# Fitting a nanobody to a Roadblock/LAMTOR2 domain

We begin with a nanobody of 113 residues, seated against a helical face of a Roadblock/LAMTOR2 domain-containing protein from Thermotogae.

The target: MDKLNRDKLESIATKVESLGEDVGLLLRLADTNGRSYGSPLPAEIPELIIALAKSTRSRSSTTIGKDMVYALPVFIEGETLIVIIYGEVREDHSFRLIKHVLERSMV

The starting design: DVQLQASGGGSVQAGGSLRLSCVASQNIEDFDYMGWYRQVPGSQRERVALIFDEYTFYAGSVEGRFTISRDNAKNSIYLQMNNLKPEDSAVYYCRARDDRTYWGQGTQVTVSS

Co-folded model of the target and the binder:
Amino acid sequence: MDKLNRDKLESIATKVESLGEDVGLLLRLADTNGRSYGSPLPAEIPELIIALAKSTRSRSSTTIGKDMVYALPVFIEGETLIVIIYGEVREDHSFRLIKHVLERSMV
Amino acid sequence: DVQLQASGGGSVQAGGSLRLSCVASQNIEDFDYMGWYRQVPGSQRERVALIFDEYTFYAGSVEGRFTISRDNAKNSIYLQMNNLKPEDSAVYYCRARDDRTYWGQGTQVTVSS
């Protein structure tokens, strides 16, 4: 299995950002070390929520000021990546939809 | 080339129903997802509904009134629009996505009070 290189990660980031536009959420791509790809992060995030998402294999969240931020782990081509979500997610199944669409469409 | 052909628009009174159809020129299982968007003059297109496998997503303004569905055998998606309101009046567009974005032509929906 080939490891994701930088060019592939930037391509994945573009698709993540486009999905965000389609579902009305602000999405960014990072790796489990907190390095981001694609467009700049609109706000710096605590490394803890990325570390928690990695270790628990479940989404984690915090607030930055008054705004919610989530770290959602996704599994693409055998690697764990993090989708950072800025803003409140009102419907819990939105996380499942985002994860499903990205993991299926990123083969 | 991928072609999307939308139909089913029309004029109805408030409280009425319409059903939109969108037929794709290829197997719709090959797309990452499909959906419906709408646009009033002078505004950007807004997302109405999205479908991928068993998952559906709706704009808050239409949730509970509109239902997106899919028929893979007919290469089609549908939008059942119930309890229509004047603010639902718009041109409705079908969209499909893989690594590219494809748009159908619009179909006009007009809801009178």
């Amino acid at each position: 299995m080939d490891k994701l290189n930088r060019d592939k990660l930037e391509s994945i980031a573009t698709k993540v950002e486009s999905l965000g536009e389609d579902v009305g959420l602000l999405l960014r791509l990072a790796d489990t070390n907190g390095r981001s790809y694609g467009s700049p992060l609109p706000a710096e995030i605590p490394e803890l929520i990325i570390a928690l998402a990695k270790s628990t294999r479940s989404r984690s969240s915090t607030t930055i000021g008054k705004d919610m931020v989530y770290a959602l782990p996704v599994f693409i081509e055998g690697e764990t990546l993090i989708v950072i979500i800025y803003g409140e997610v009102r419907e819990d199944h939105s996380f499942r939809l985002i994860k499903h669409v990205l993991e299926r469409s990123m083969v | 080339d991928v072609q999307l052909q939308a139909s089913g628009g029309g004029s109805v009174q408030a409280g009425g129903s319409l059903r939109l159809s969108c037929v794709a020129s290829q197997n719709i299982e090959d797309f990452d997802y499909m959906g419906w968007y709408r646009q009033v003059p002078g505004s950007q297109r807004e997302r109405v509904a999205l479908i991928f496998d068993e998952y559906t997503f709706y704009a808050g303004s239409v949730e509970g009134r509109f239902t997106i569905s899919r028929d893979n055998a007919k290469n089609s998606i549908y939008l059942q629009m119930n309890n229509l309101k004047p603010e639902d009046s718009a041109v409705y567009y079908c969209r499909a996505r893989d690594d590219r974005t494809y748009w159908g032509q619009g179909t006009q929906v007009t809801v009178s009070s």

Numbering runs sequentially along each chain, without an antibody scheme. Every structure here is predicted, and every effect on binding is computed from those structures rather than measured.

Look first at the target's Asp22. The binder's Tyr33, Tyr37 and Arg47 hydrogen-bond to it, while Arg95 and Arg97 in CDR3 form salt bridges with it. In CDR2, Phe52, Tyr55 and Phe57 cover the target's Leu97, His100 and Val101. The binder's Asp53 and Asp99 pair with target Arg104 and Lys15, respectively. This design is our current lead, and each step makes replacements in whichever binder leads at the time.

## 1. Leu50→Asp and Phe52→Ser

We start in CDR2, where Leu50 grazes target Val23 and Leu97, and Phe52 rests on target His100 and Val101. The variant is predicted to bind more weakly than the current lead. No reliable pose emerges, perhaps because polar groups suit this largely hydrophobic patch poorly.

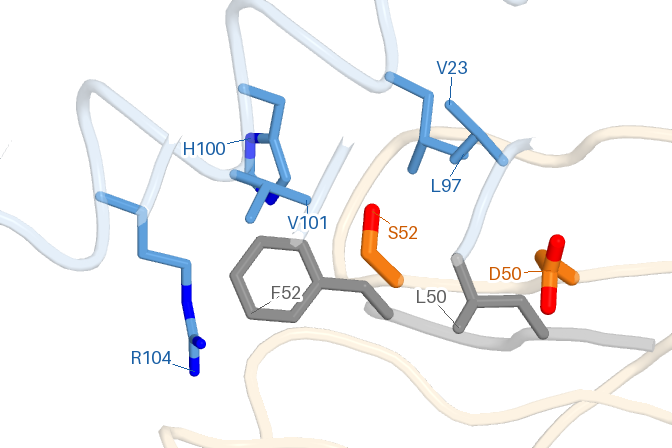
Phe52→Ser and Leu50→Asp, with old side chains gray, new ones orange, and target Val23, Leu97, His100 and Val101 blue. Each close-up shows one of several predicted models, with close polar atoms joined by dashes; the description keeps to bonds found in a majority of the models.

## 2. Tyr55→Val and Asp99→Ala

Tyr55 lies against target His100, and Asp99, in CDR3, pairs with target Lys15. Replacing both impairs predicted binding. The variant cannot be placed with confidence, and either the lost ring or the lost charge could be responsible.

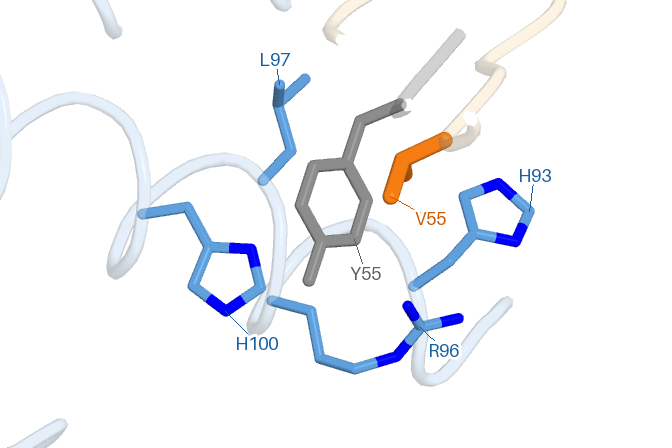
Tyr55→Val beside target Arg96, Leu97 and His100.

## 3. Phe52→Asn

Now Phe52 alone changes, trading its ring on target His100 and Val101 for an amide. Judged against the current lead, this is predicted to diminish binding. The pose becomes uncertain; an amide may be costly to bury here without hydrogen-bond partners.

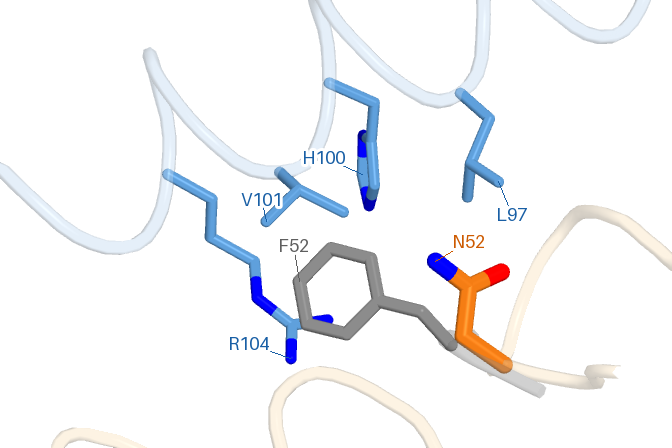
Phe52→Asn beside target His100, Val101 and Arg104.

## 4. Tyr55→Trp and Arg97→Gly

Tyr55 touches target His100, while the binder's Arg97 engages target Ser18 and Asp22. This variant is expected to show weaker binding. With no dependable pose, we cannot separate possible crowding by tryptophan from the loss of arginine's charge.

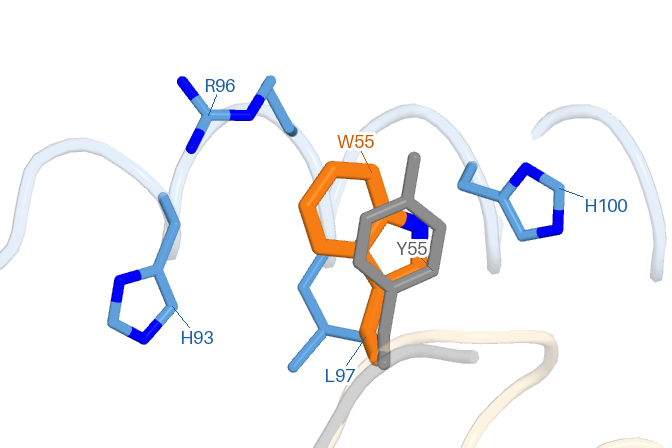
Tyr55→Trp, laid onto the earlier design's pose, near target Arg96, Leu97 and His100.

## 5. Arg95→Asn

Arg95 forms a salt bridge with target Asp22. Asparagine makes essentially no difference to computed binding, so the lead stays. Asn95 finds no lasting contact, though the binder's Asp32 now meets target Val101. The binder's Arg97 may supply enough positive charge by itself.

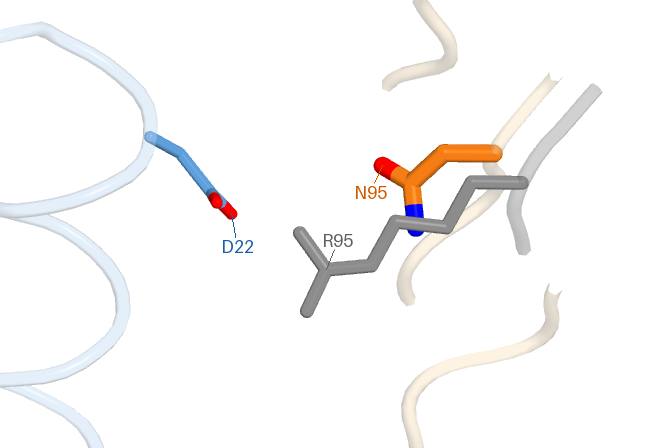
Arg95→Asn beside target Asp22.

## 6. Asp32→Asn and Phe57→Tyr

Asp32, in CDR1, brushes target Ser105, and Phe57 leans on target Leu97. Against the current lead, we expect diminished binding. Both changes are chemically modest, yet no convincing pose results, so contacts cannot explain this one.

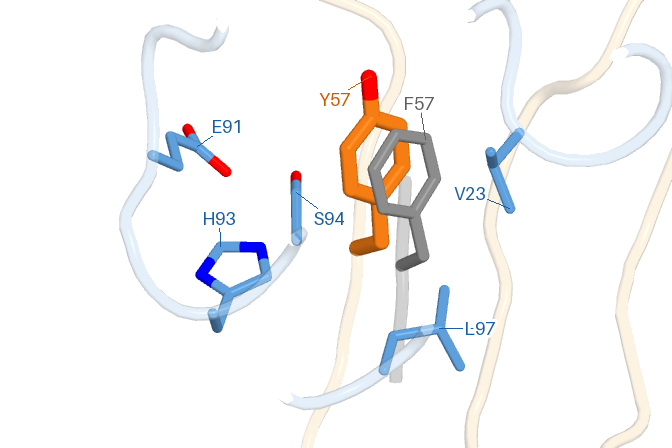
Phe57→Tyr among target Val23, Ser94 and Leu97.

## 7. Tyr33→Leu and Leu50→Ile

Tyr33, in CDR1, nestles against target Leu19, Asp22 and Val101, while Leu50 skims target Val23 and Leu97. The variant is predicted to bind less well. Its placement is unresolved. Leucine cannot make tyrosine's hydrogen bond to Asp22, a plausible cause, although Ile50 may contribute.

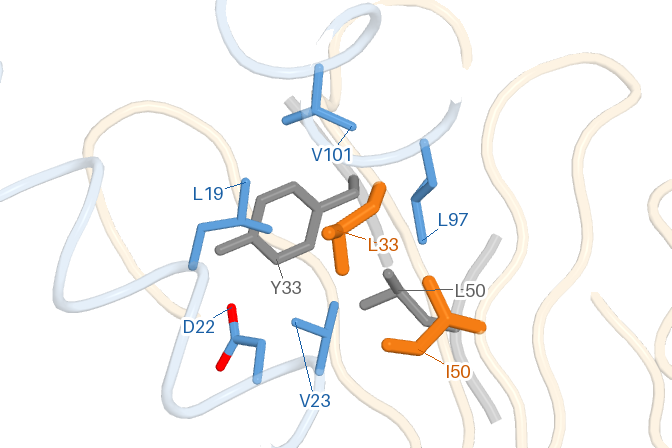
Tyr33→Leu and Leu50→Ile facing target Leu19, Asp22, Val23, Leu97 and Val101.

## 8. Arg95→His

We return to Arg95 and its salt bridge with target Asp22. Histidine leaves modelled binding about the same, and we keep the lead. The ring lies against Asp22 and hydrogen-bonds to it, which may compensate for the lost ion pair.

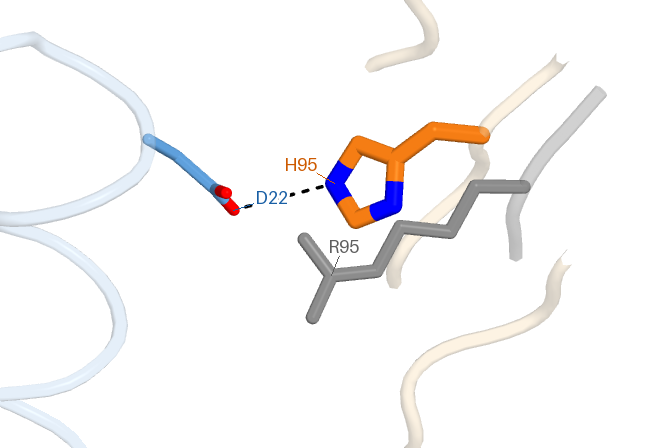
Arg95→His beside target Asp22.

## 9. Phe57→Trp and Arg95→Asn

Phe57 sits on target Leu97, and Arg95 pairs with target Asp22. Compared with the current lead, these replacements reduce predicted binding. There is no trustworthy pose. Since Asn95 alone is tolerated, suspicion falls on tryptophan's bulk, or on the combination.

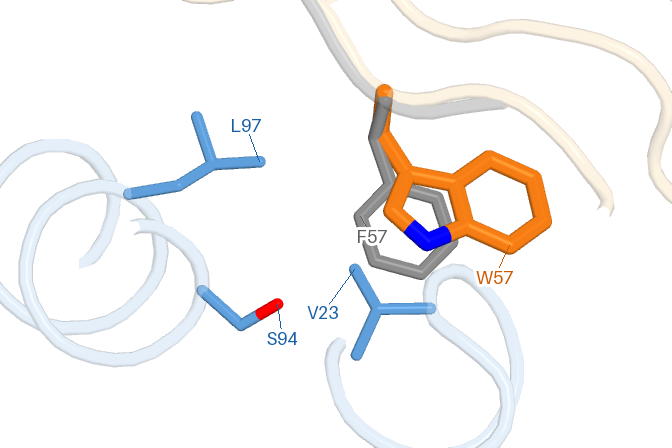
Phe57→Trp, laid onto the earlier design's pose, near target Val23, Ser94 and Leu97.

## 10. Leu50→Val and Asp53→Asn

Leu50 just reaches target Val23 and Leu97, while Asp53, also in CDR2, pairs with target Arg104. The variant is expected to bind on par with the current lead, which stays. Val50 grazes target Asp22, and Asn53 has no steady partner. That salt bridge seems dispensable in this setting.

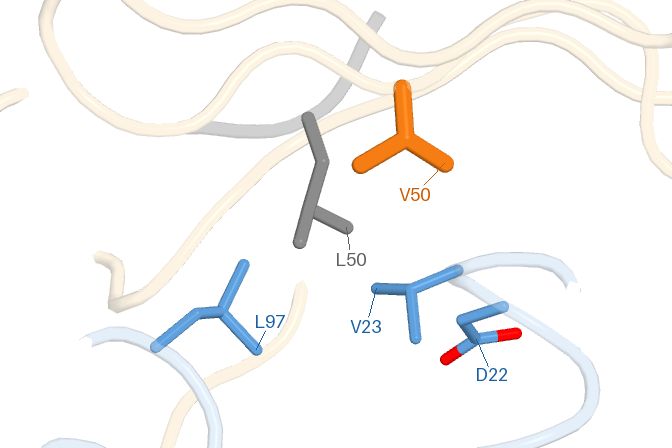
Leu50→Val near target Asp22, Val23 and Leu97.

## 11. Phe52→Leu and Phe57→Pro

Together, these phenylalanines cover target Leu97, His100 and Val101. The replacements are predicted to impair binding. No clear pose appears. Proline may distort the CDR2 backbone, but we cannot assign its share of the loss.

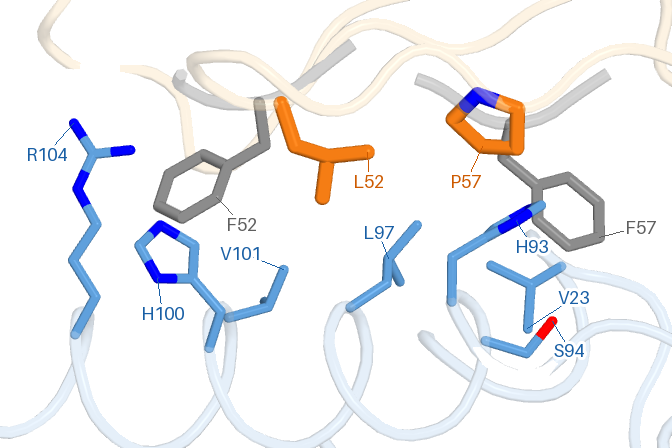
Phe52→Leu and Phe57→Pro facing target Val23, Leu97, His100 and Val101.

## 12. Phe52→Ala

Here the side chain resting on target His100 and Val101 shrinks to a methyl group. Judged against the current lead, alanine confers improved predicted binding, and we carry it forward.

Ala52 only brushes those residues, but look at its neighbours. The binder's Asp53 now presses against target His100 and Arg104, and the backbone of binder Phe31 hydrogen-bonds to that arginine. Meanwhile, binder Phe57 leaves target Leu97. A tiny nonpolar side chain may let the loops settle closer without burying a polar group, as asparagine would.

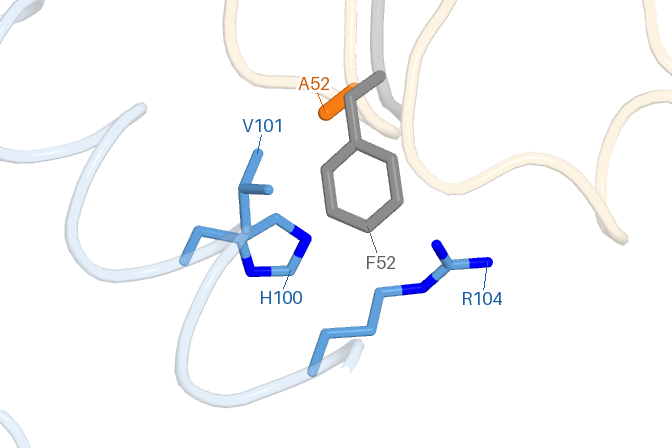
Phe52→Ala beside target His100, Val101 and Arg104.

## 13. Phe57→Leu and Arg97→Lys

Phe57 now lies on target Val23 and Ser94, and binder Arg97 pairs with target Asp22. This variant is expected to bind more strongly, and it becomes the current lead.

Leu57 keeps the same partners, while Lys97 merely grazes target Ser18. The binder's Tyr37 regains its hydrogen bond to Asp22, although its Arg47 loses packing and its Thr56 loses a backbone bond to target His93. Smaller side chains may ease the fit, but neither earns the credit alone.

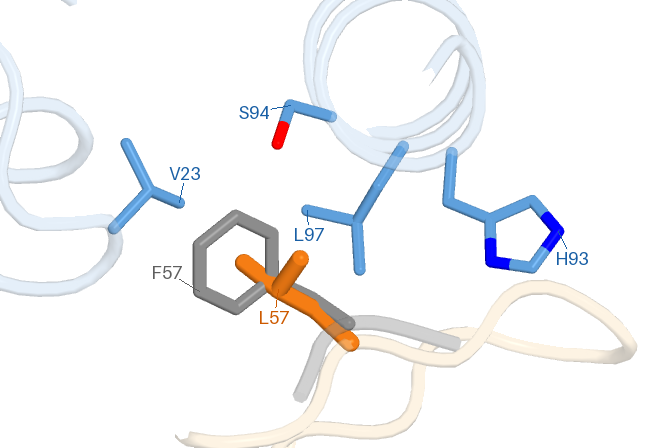
Phe57→Leu among target Val23, His93, Ser94 and Leu97.

## 14. Tyr55→His and Arg95→Lys

Tyr55 now spans target Arg96, Leu97 and His100, and Arg95 still pairs with target Asp22. These replacements improve computed binding, so both join the lead. His55 stays on Leu97 and His100, and Lys95 preserves the salt bridge. More compact groups may fit better, though no new contact explains the gain.

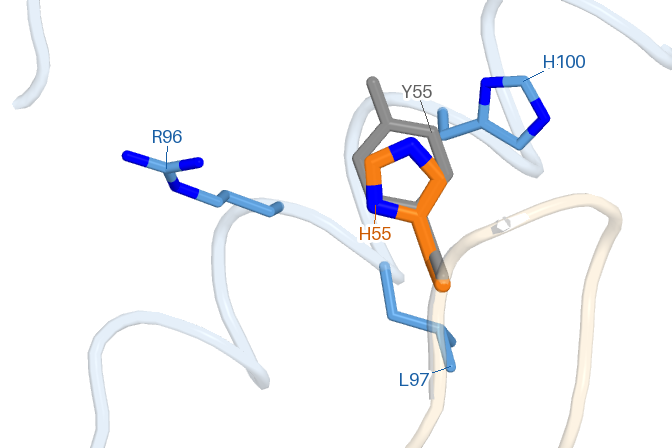
Tyr55→His beside target Arg96, Leu97 and His100.

## 15. Asp32→Thr and Leu50→Asn

Asp32 now touches target Ser105 and makes a backbone hydrogen bond with target Arg104. Leu50 fits against target Asp22 and Val23. Against the current lead, the expected result is greatly diminished binding.

Both new residues make only glancing contact. The binder's Tyr37 shifts its hydrogen bond to the backbone of Asp22, where binder Arg47 loses one, and binder Asp53 no longer packs against Arg104. Both regions of the interface seem to be disturbed.

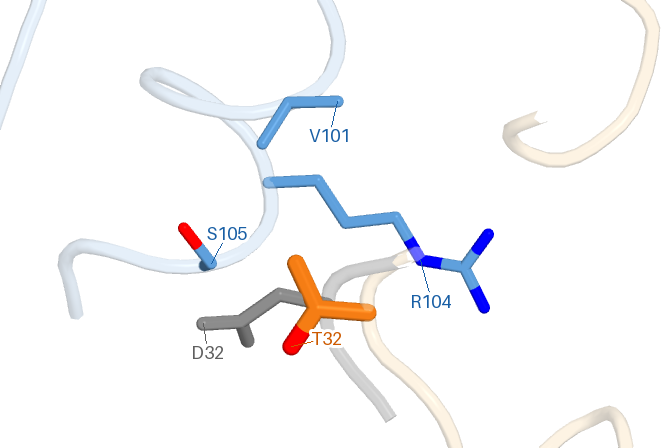
Asp32→Thr near target Val101, Arg104 and Ser105.

## 16. Lys95→Met and Lys97→Gly

Lys95 pairs with target Asp22, and Lys97 skims target Ser18. The variant is predicted to bind far more weakly. Neither new residue holds a contact, and binder Tyr37 again moves to Asp22's backbone. Unlike in step 5, neither position keeps a positive charge, which may leave that acid poorly compensated. Glycine could also loosen CDR3.

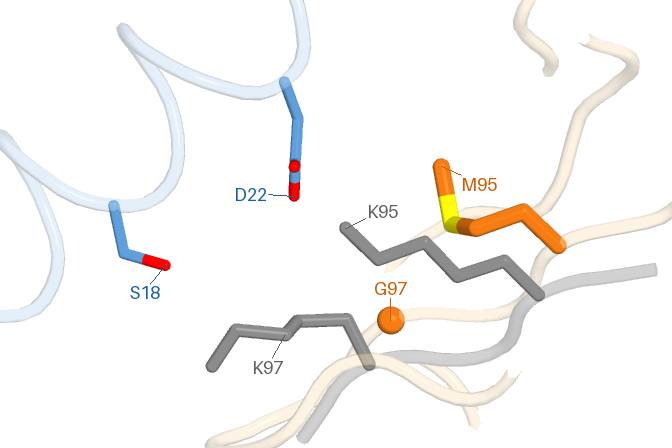
Lys95→Met and Lys97→Gly near target Ser18 and Asp22.

## 17. Asp53→Gly and Leu57→Met

Asp53 hydrogen-bonds to target His100 and pairs with target Arg104, while Leu57 rests on target Val23 and Ser94. These replacements weaken modelled binding. Met57 additionally reaches target Leu97, but Gly53 scarcely meets His100, and binder Asp32 loses its backbone bond to Arg104. The added packing apparently cannot repay the lost polar contacts.

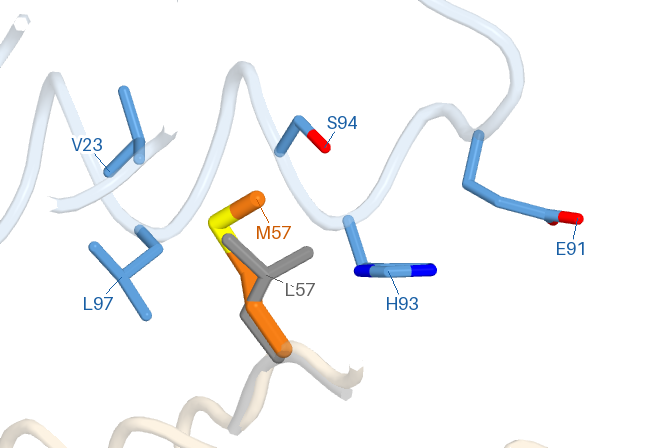
Leu57→Met among target Val23, Ser94 and Leu97.

## What this target wants

The best design comes from step 14. It carries Phe52→Ala, Tyr55→His, Phe57→Leu, Arg95→Lys and Arg97→Lys. Its interface is confidently modelled, and it is predicted to bind far better than the start.

The final design: DVQLQASGGGSVQAGGSLRLSCVASQNIEDFDYMGWYRQVPGSQRERVALIADEHTLYAGSVEGRFTISRDNAKNSIYLQMNNLKPEDSAVYYCKAKDDRTYWGQGTQVTVSS

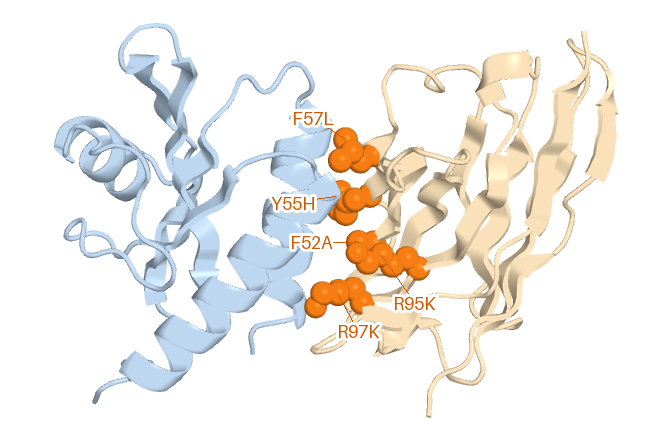
The whole final complex, with the target pale blue, the binder pale orange, and side chains that differ from the start as orange spheres.

The predictions favor surrounding target Asp22 with hydrogen bonds from binder Tyr33, Tyr37 and Arg47, plus a positive charge, here Lys95. They also favor holding target Arg104 with binder Asp53 and the CDR1 backbone at positions 29, 31 and 32. The binder's Asp99 keeps its salt bridge to target Lys15, though it is never tested alone.

Across CDR2, they favor compact packing: alanine at 52, leucines at 50 and 57 against target Val23, and a modest ring at 55 over target Leu97 and His100.

They disfavor asparagine at binder position 52. With less certainty, since these replacements come in pairs, they also disfavor polar groups at 50, tryptophan at 55 or 57, proline at 57, losing Tyr33, glycine at 53, and leaving both 95 and 97 uncharged.